Our target is a barstar family protein from Bacteroidaceae, and the chain shown may be one domain of a longer protein. The binder is a nanobody, a single antibody domain that reaches its target through three loops, CDR1, CDR2 and CDR3. Everything below, structures and binding verdicts alike, is computed by structure prediction, not measured. Residues are numbered straight along each chain as shown, not by an antibody scheme.

Target sequence: MKIIILNGKEQKTPTEVYNYIYEQLNDGYLLGKNAYALWDFLTTGVERPFKIKWINTEFFAQNNPQDFELLKELFNKLVNFDIEMKLDKKFEFSSNNISD

Starting binder sequence: QVQLQESGGGLVQPGGSLRLSCAASGLSVSYLSVGWFRQAPGKEREFVAMISNLGGSTDYADSVKGRFTISRDNGKNTVYLQMDSLKPEDTAVYYCAARVHPRGPFNSPETYNSWGQGTQVTVSS

Predicted starting complex, target first:
Amino acid sequence: MKIIILNGKEQKTPTEVYNYIYEQLNDGYLLGKNAYALWDFLTTGVERPFKIKWINTEFFAQNNPQDFELLKELFNKLVNFDIEMKLDKKFEFSSNNISD
Amino acid sequence: QVQLQESGGGLVQPGGSLRLSCAASGLSVSYLSVGWFRQAPGKEREFVAMISNLGGSTDYADSVKGRFTISRDNGKNTVYLQMDSLKPEDTAVYYCAARVHPRGPFNSPETYNSWGQGTQVTVSS
Repeated sequence: MKIIILNGKEQKTPTEVYNYIYEQLNDGYLLGKNAYALWDFLTTGVERPFKIKWINTEFFAQNNPQDFELLKELFNKLVNFDIEMKLDKKFEFSSNNISD
Repeated sequence: QVQLQESGGGLVQPGGSLRLSCAASGLSVSYLSVGWFRQAPGKEREFVAMISNLGGSTDYADSVKGRFTISRDNGKNTVYLQMDSLKPEDTAVYYCAARVHPRGPFNSPETYNSWGQGTQVTVSS
């Protein structure tokens, strides 16, 4: 199973998150650097199973709160999408909790 | 395999209101970007409104801003178009359309791969 580790200390901007995911899953070819393009890519262009694990999220979320919530929505919705489509092999997502 | 069915069209006087419904089946509406389009006789299908499958964002054609409101009810698997302050120029067949994958401009009909059959809205003086 392919596991992509997003690290808030390494990908500090939304663009860096998109680029890193594309680099890991699409041989580095550039796709749209937005959540909508990422959703399209992850639903149609990526073979299951694969996992995204997001660590040190506070370093990303602190400077990008709206993009953080949008990307979390995307990843959680993708987990549920694979379940509803009754796929044998599915996308998985985990992240650390953000403390005050 | 998403199926869409519009309802709620009819005849209304200028200044009146209607609420259109787009009932989805085959997939939860929470995964769909849904657009409303309309077509008057002899004209091309034009964009009216959309609601995104991510973040709940909406957009409207300039001609309907402030008068029309799009919304989603996941529990009923339905998208609504509330149309207020209706004008004769709003007369058209209204279509809902859906896509899972938000490829291309949301206001272009060709970017949607599931369509309803249409519901007639007539605004007459």

In the starting model, the nanobody sits on a helical face of the target. In CDR1, L27 rests against target F81, and Y31 lies among target K77, N80, F81 and E84 while its side chain hydrogen-bonds to the backbone of N80. The backbones of S28 and S30 hydrogen-bond to target E84 and K77. In CDR2, L54 sits among target A35, Y36, W39 and L74, the backbones of N53 and G55 bond to K77 and E73, and S57 bonds to Y36. In CDR3, V100 touches F81 and bonds through its backbone to W39, H101 meets T43 and T44, P102 lies against Y36 and W39, and R103 forms a salt bridge with D40. As you read each variant, try to guess the outcome before it is given.

We begin in CDR2 with L54->W. The leucine being replaced nestles among target A35, Y36, W39 and L74, a largely hydrophobic patch. Computed for L54->W: weaker binding to the target. The model cannot place W54 with confidence. Tryptophan is hydrophobic too, but much larger than leucine, so it may be too big for this spot. The starting design remains the best design so far.

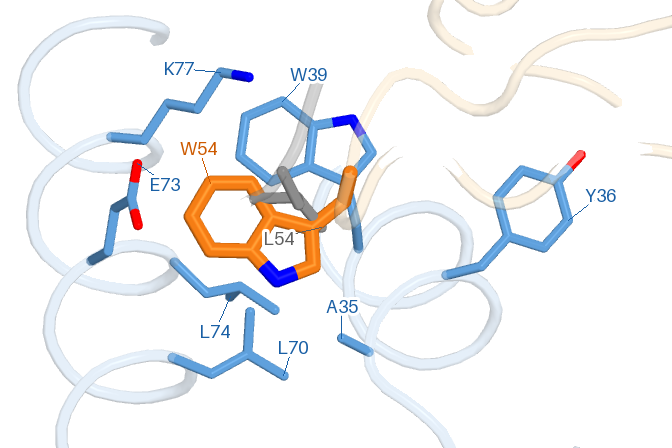
Close-up of L54->W, with the old side chain in gray, the new one in orange and target residues including A35, Y36, W39 and L74 in blue. Dashes in these pictures mark polar contacts in a single prediction; the discussion ignores those that don't recur across predictions.

The next variant is H101->N, in CDR3. H101 hydrogen-bonds to target T43 and also touches T44. In silico, H101->N should not appreciably alter affinity for the target. N101 keeps the hydrogen bond to T43 and the contact with T44, but no longer lies against T43. Asparagine is smaller than histidine yet still polar, which probably explains why the bond survives. The variant is not carried forward.

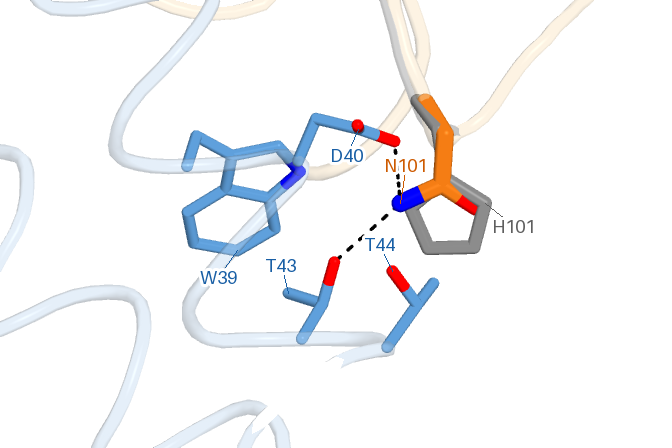
Close-up of H101->N, with target residues W39, D40, T43 and T44.

Back in CDR2, consider G55->I. Glycine has no side chain to offer, and G55 meets the target through a backbone hydrogen bond to E73. Where G55->I is made, this binder's predicted affinity slips. The model gives I55 no reliable position. A likely reason is bulk: isoleucine puts a branched side chain where there was none. The starting design stays in place.

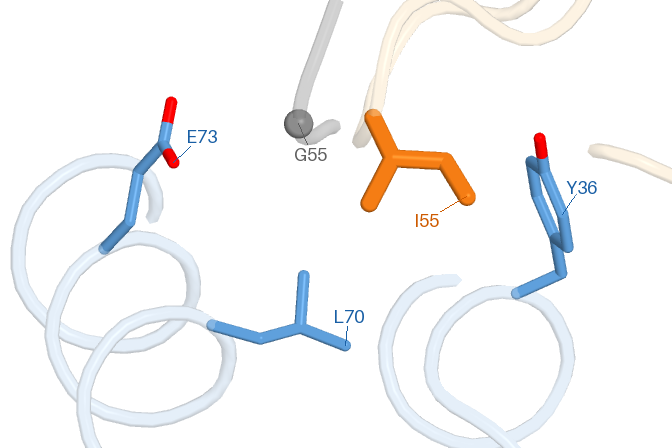
Close-up of G55->I, with target residues Y36, L70 and E73.

In CDR1, the variant L27->M exchanges one hydrophobic side chain for another. L27 rests against target F81. Computationally, the binder carrying L27->M is predicted to bind about as well as the best design so far. M27 still touches F81 and reaches M85 as well. The two side chains are similar in size and character, which fits the small effect. The leucine stays.

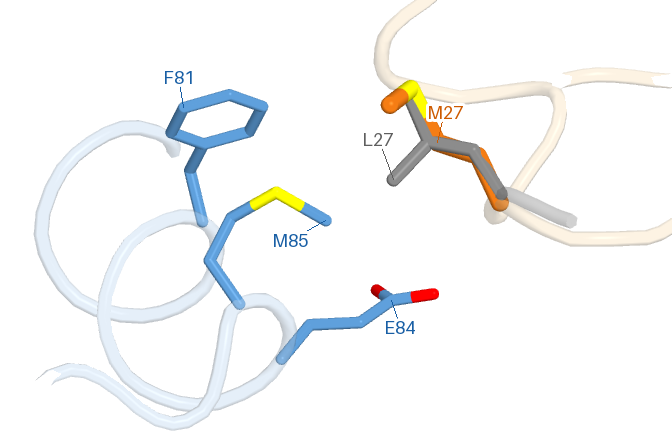
Close-up of L27->M, with target residues F81, E84 and M85.

R99->T falls at the start of CDR3, beside V100. R99 has no steady contact with the target, so this replacement trades a long, positively charged side chain for a short, neutral one away from the interface. In simulations of the complex with the target, the R99->T variant is predicted to bind far more favorably than the best design so far. T99 makes no steady contact either. The changes are elsewhere: S52 and the backbone of L54 now hydrogen-bond to target Y36, and F106 lies against Y36 while P102 leaves it. Losing the bulky charge may let the loops settle differently, but the contacts do not prove it. This variant becomes the best design so far.

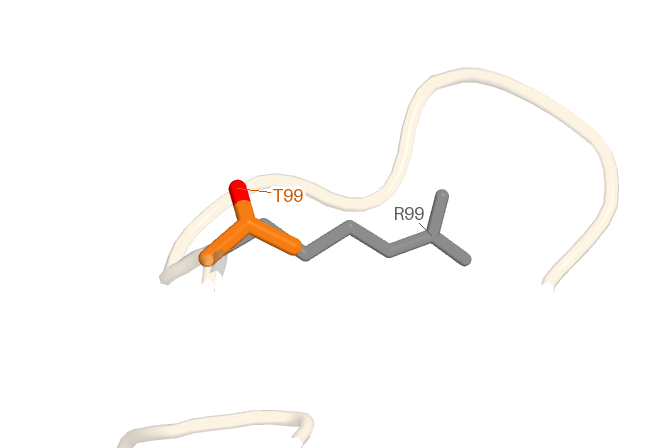
Close-up of R99->T, where no target residue is close enough to be drawn.

With T99 in place, we return to position 101 for H101->L. The histidine still hydrogen-bonds to target T43 and touches T43 and T44. Following H101->L, the modelled binder–target complex shows essentially unchanged binding. L101 gives up the hydrogen bond but lies against D40, T43 and T44. The extra contact perhaps offsets the missing bond. The histidine is kept.

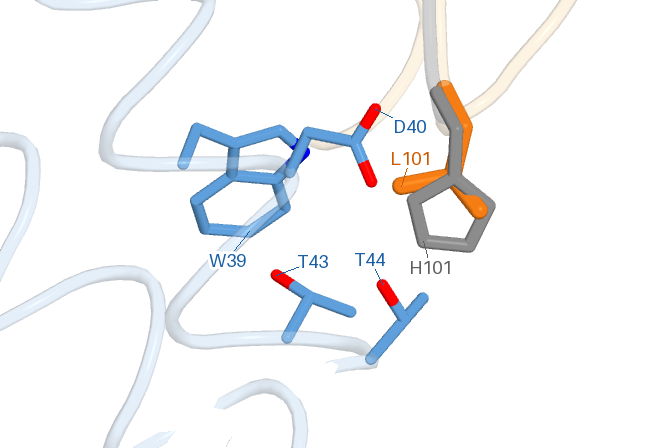
Close-up of H101->L, with target residues W39, D40, T43 and T44.

S52->D introduces a negative charge into CDR2. S52 now both touches target Y36 and hydrogen-bonds to it. Computed for S52->D: weaker binding to the target. D52 retains the contact and the hydrogen bond, so its own contacts do not explain the loss, although the backbone bond from L54 to Y36 disappears. One possibility is that a full charge is costly to bury here. S52 stays.

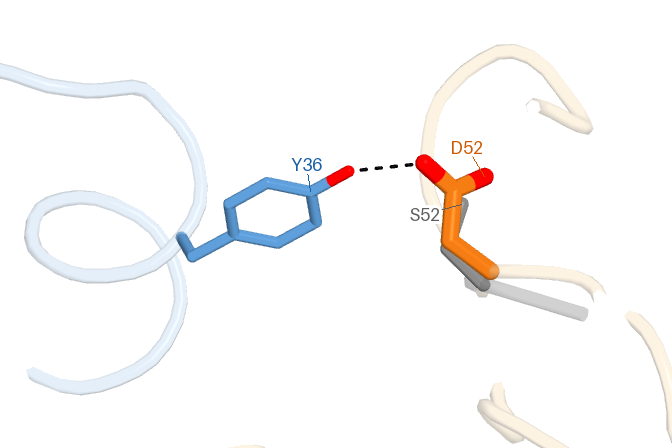
Close-up of S52->D, with target residue Y36.

S28->N, in CDR1, swaps one small polar side chain for a somewhat larger one. S28 reaches target E84 through a backbone hydrogen bond. In silico, S28->N should leave affinity for the target about where it was. N28 has only a marginal contact with E84, so the original hydrogen bond probably contributes little by itself. The variant is not adopted.

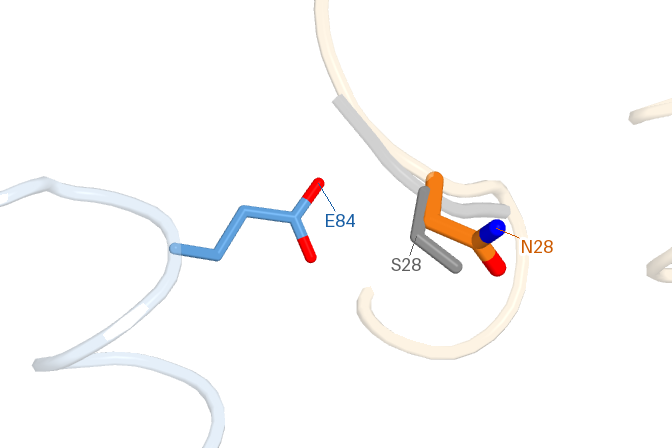
Close-up of S28->N, with target residue E84.

Position 54 comes up again with L54->F. L54 still sits among target A35, Y36, W39 and L74, and its backbone now bonds to Y36. Where L54->F is made, this binder's predicted affinity slips. F54 touches Y36, W39, L74 and K77, but it loses A35 and the backbone bond, while P102 returns to Y36. As with tryptophan, the aromatic ring is probably larger than this spot prefers. The leucine remains.

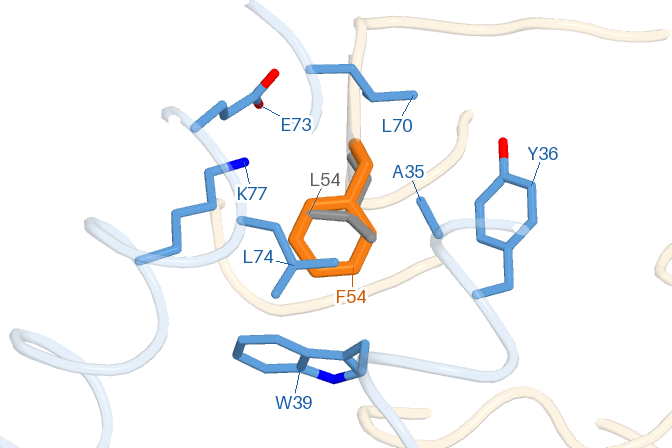
Close-up of L54->F, with target residues including A35, Y36, W39, L74 and K77.

L27->D puts a negative charge where a hydrophobic side chain was. In the best design so far, L27 rests against target F81 and E84. Computationally, the binder carrying L27->D is predicted to bind far less favorably than the best design so far. D27 has no steady contact with the target, Y31 loses K77, and L54 loses its backbone bond to Y36. Aspartate is a poor partner for a phenylalanine and should be repelled by the like-charged E84. L27 stays.

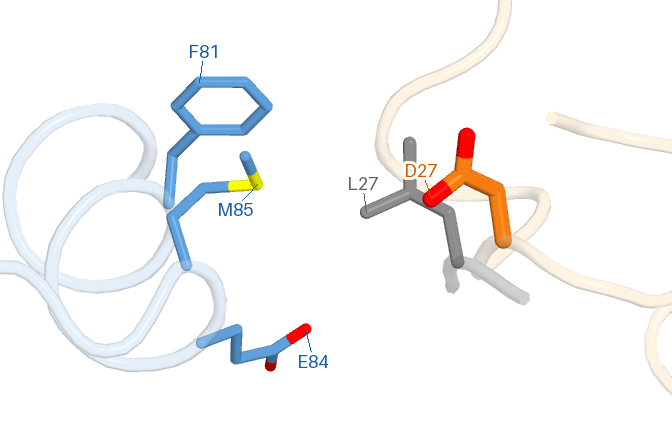
Close-up of L27->D, with target residues F81, E84 and M85.

Y31->F removes a single hydroxyl group. Y31 lies among target K77, N80, F81 and E84, and its side chain hydrogen-bonds to the backbone of N80. In simulations of the complex with the target, the Y31->F variant is predicted to bind more favorably than the best design so far. F31 gives up that bond, keeps all four neighbors and adds W39, while H101 now touches D40. The more hydrophobic ring may suit this partly aromatic surface well enough to outweigh the bond. F31 joins T99 in the best design so far.

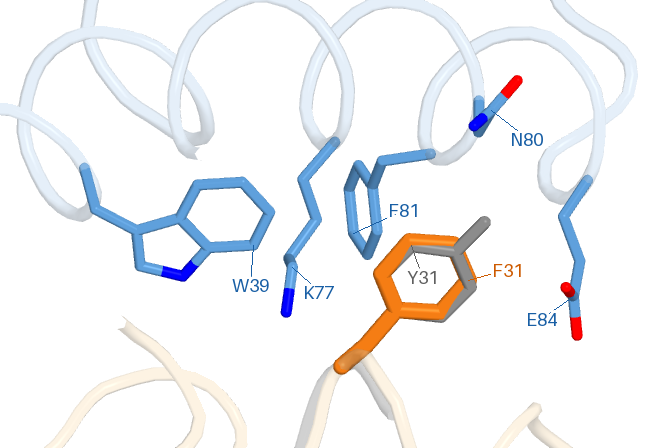
Close-up of Y31->F, with target residues W39, K77, N80, F81 and E84.

S52->R tests the opposite charge at position 52, where serine touches and hydrogen-bonds to target Y36. Following S52->R, the modelled binder–target complex shows impaired binding. R52 still lies against Y36 but loses the bond. Around it, H101 leaves D40 and F106 leaves Y36, even as L54 gains E73, S57 bonds to Y36 and R103 bonds to T44. Since aspartate also does worse here, a large or charged side chain may simply not suit the spot. S52 is retained.

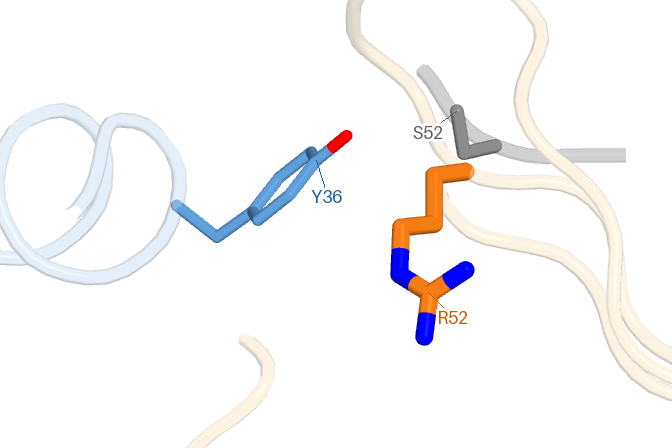
Close-up of S52->R, with target residue Y36.

H101->N now returns, this time in a binder that carries T99 and F31. H101 hydrogen-bonds to target T43 and lies against D40 and T44. Computed for H101->N: tighter binding to the target. N101 keeps the bond to T43 and the contact with D40, but drops T44. These contacts do not account for the gain, and the same replacement made little difference in the starting design, so its value may depend on its surroundings. N101 is carried forward.

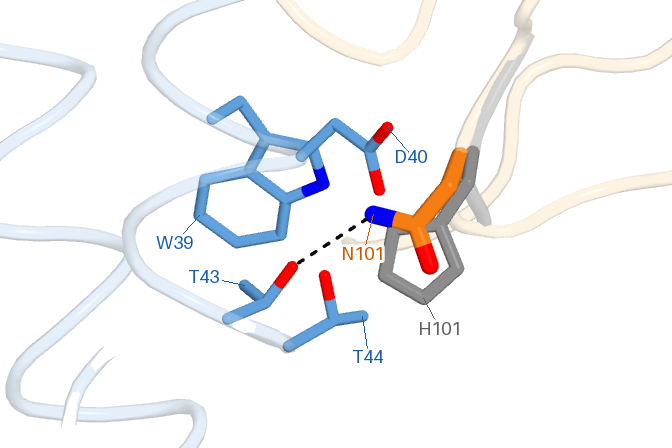
Close-up of H101->N, with target residues W39, D40, T43 and T44.

G55->K gives the glycine position a long, positively charged side chain. G55 still relies on its backbone hydrogen bond to target E73. In silico, G55->K should lower affinity for the target. K55 keeps that backbone bond and even touches L70, so a lost contact is not the explanation. As with isoleucine, the added side chain itself is the likelier problem. The glycine stays.

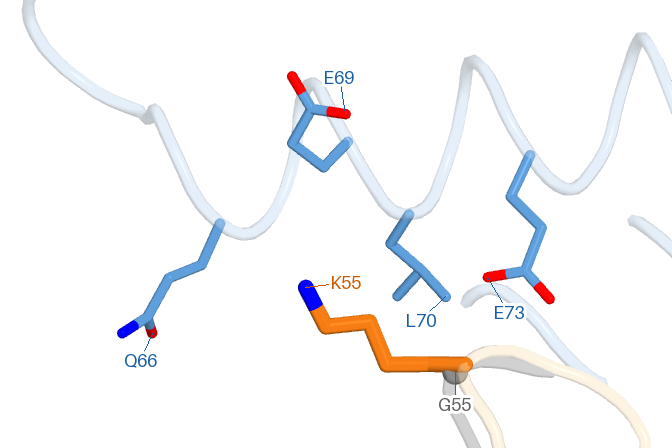
Close-up of G55->K, with target residues Q66, E69, L70 and E73.

F31->Q replaces an aromatic ring with a polar, uncharged side chain. F31 lies against target K77, N80, F81 and E84. Where F31->Q is made, this binder's predicted affinity drops steeply. Q31 touches only F81, and a new hydrogen bond from S28 to E84 does not make up the difference. Glutamine has no ring and is far less hydrophobic, which probably costs the broad contact. F31 stays.

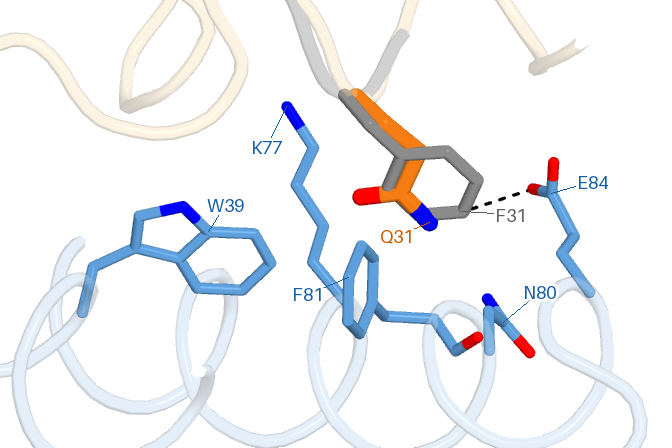
Close-up of F31->Q, with target residues W39, K77, N80, F81 and E84.

S33->A trims a hydroxyl from a CDR1 residue that has no steady contact with the target. Computationally, the binder carrying S33->A is predicted to bind comparably to the best design so far. A33 touches nothing on the target either, though F31 now meets W39 and N101 bonds to D40. A small change away from the interface plausibly has a small effect. The serine is kept.

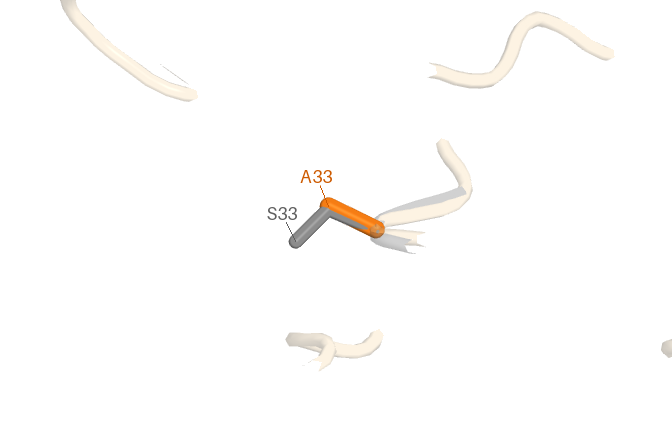
Close-up of S33->A, where no target residue is close enough to be drawn.

S30->R brings a long, positively charged side chain to CDR1. S30 meets the target through a backbone hydrogen bond to K77. In simulations of the complex with the target, the S30->R variant is predicted to bind about as favorably as the best design so far. R30 preserves the backbone bond, and S28 gains a hydrogen bond to E84. Because the backbone makes the contact at position 30, the side chain probably matters less. The serine stays.

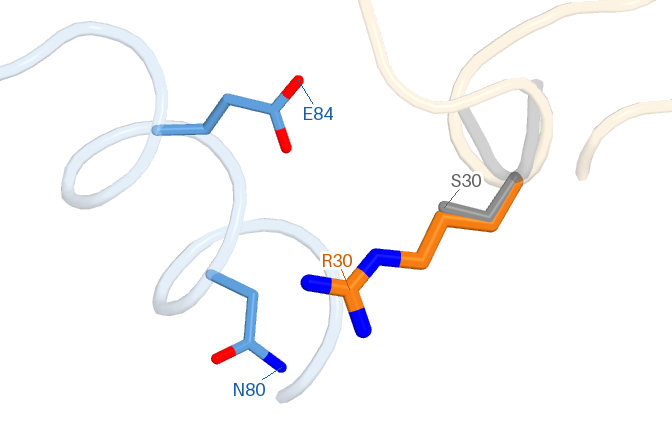
Close-up of S30->R, with target residues N80 and E84.

S30->N tries a smaller polar side chain at the same position, where the backbone bond to target K77 is again the contact at stake. Following S30->N, the modelled binder–target complex shows essentially unchanged binding. N30 keeps the bond, in line with the idea that the backbone does the work here. S30 is retained.

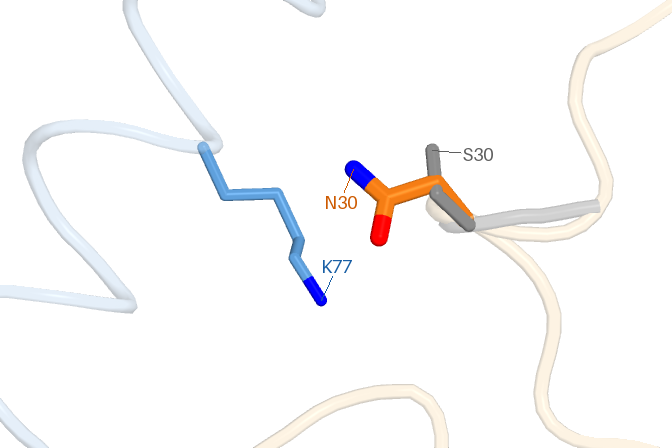
Close-up of S30->N, with target residue K77.

The overall best design is therefore the starting nanobody with R99->T + Y31->F + H101->N. It is predicted to bind far better than the start, with a confidently modelled interface.

Final binder sequence: QVQLQESGGGLVQPGGSLRLSCAASGLSVSFLSVGWFRQAPGKEREFVAMISNLGGSTDYADSVKGRFTISRDNGKNTVYLQMDSLKPEDTAVYYCAATVNPRGPFNSPETYNSWGQGTQVTVSS

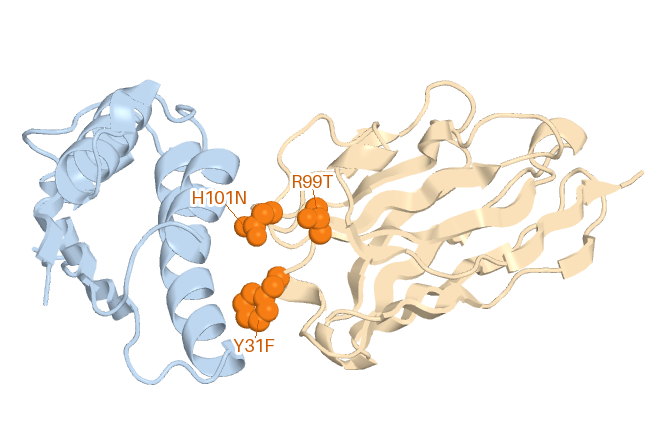
The whole final complex, with the target in pale blue, the binder in pale orange and the side chains that differ from the start as orange spheres.

What does this target want from a binder? The predictions favor hydrophobic side chains of the right size against its helical face. Position 31 wants an aromatic ring among K77, N80, F81 and E84: phenylalanine is favored over tyrosine, and glutamine fares far worse. Position 27 wants a hydrophobic side chain near F81 and E84; leucine and methionine come out alike, while aspartate is strongly disfavored. Position 54 wants leucine among A35, Y36, W39 and L74, since both larger aromatic replacements weaken predicted binding.

Other positions reward restraint. Keep glycine at 55, where both side chains tried do worse even though lysine preserves the backbone bond to E73. Keep the small, neutral serine at 52 beside Y36, where either charge is unfavorable. Positions 28 and 30 tolerate the replacements tried. At 101, asparagine is favored once T99 and F31 are present, but it changes little in the starting design, so treat that lesson as dependent on context. At 99, threonine is strongly favored over arginine without touching the target, a reminder that residues outside the interface can matter.

Finally, R103 pairs its positive charge with D40, and V100 sits against W39 and F81 in the final model. Neither was varied, so their importance is inferred from contacts alone. Keeping both is the cautious choice.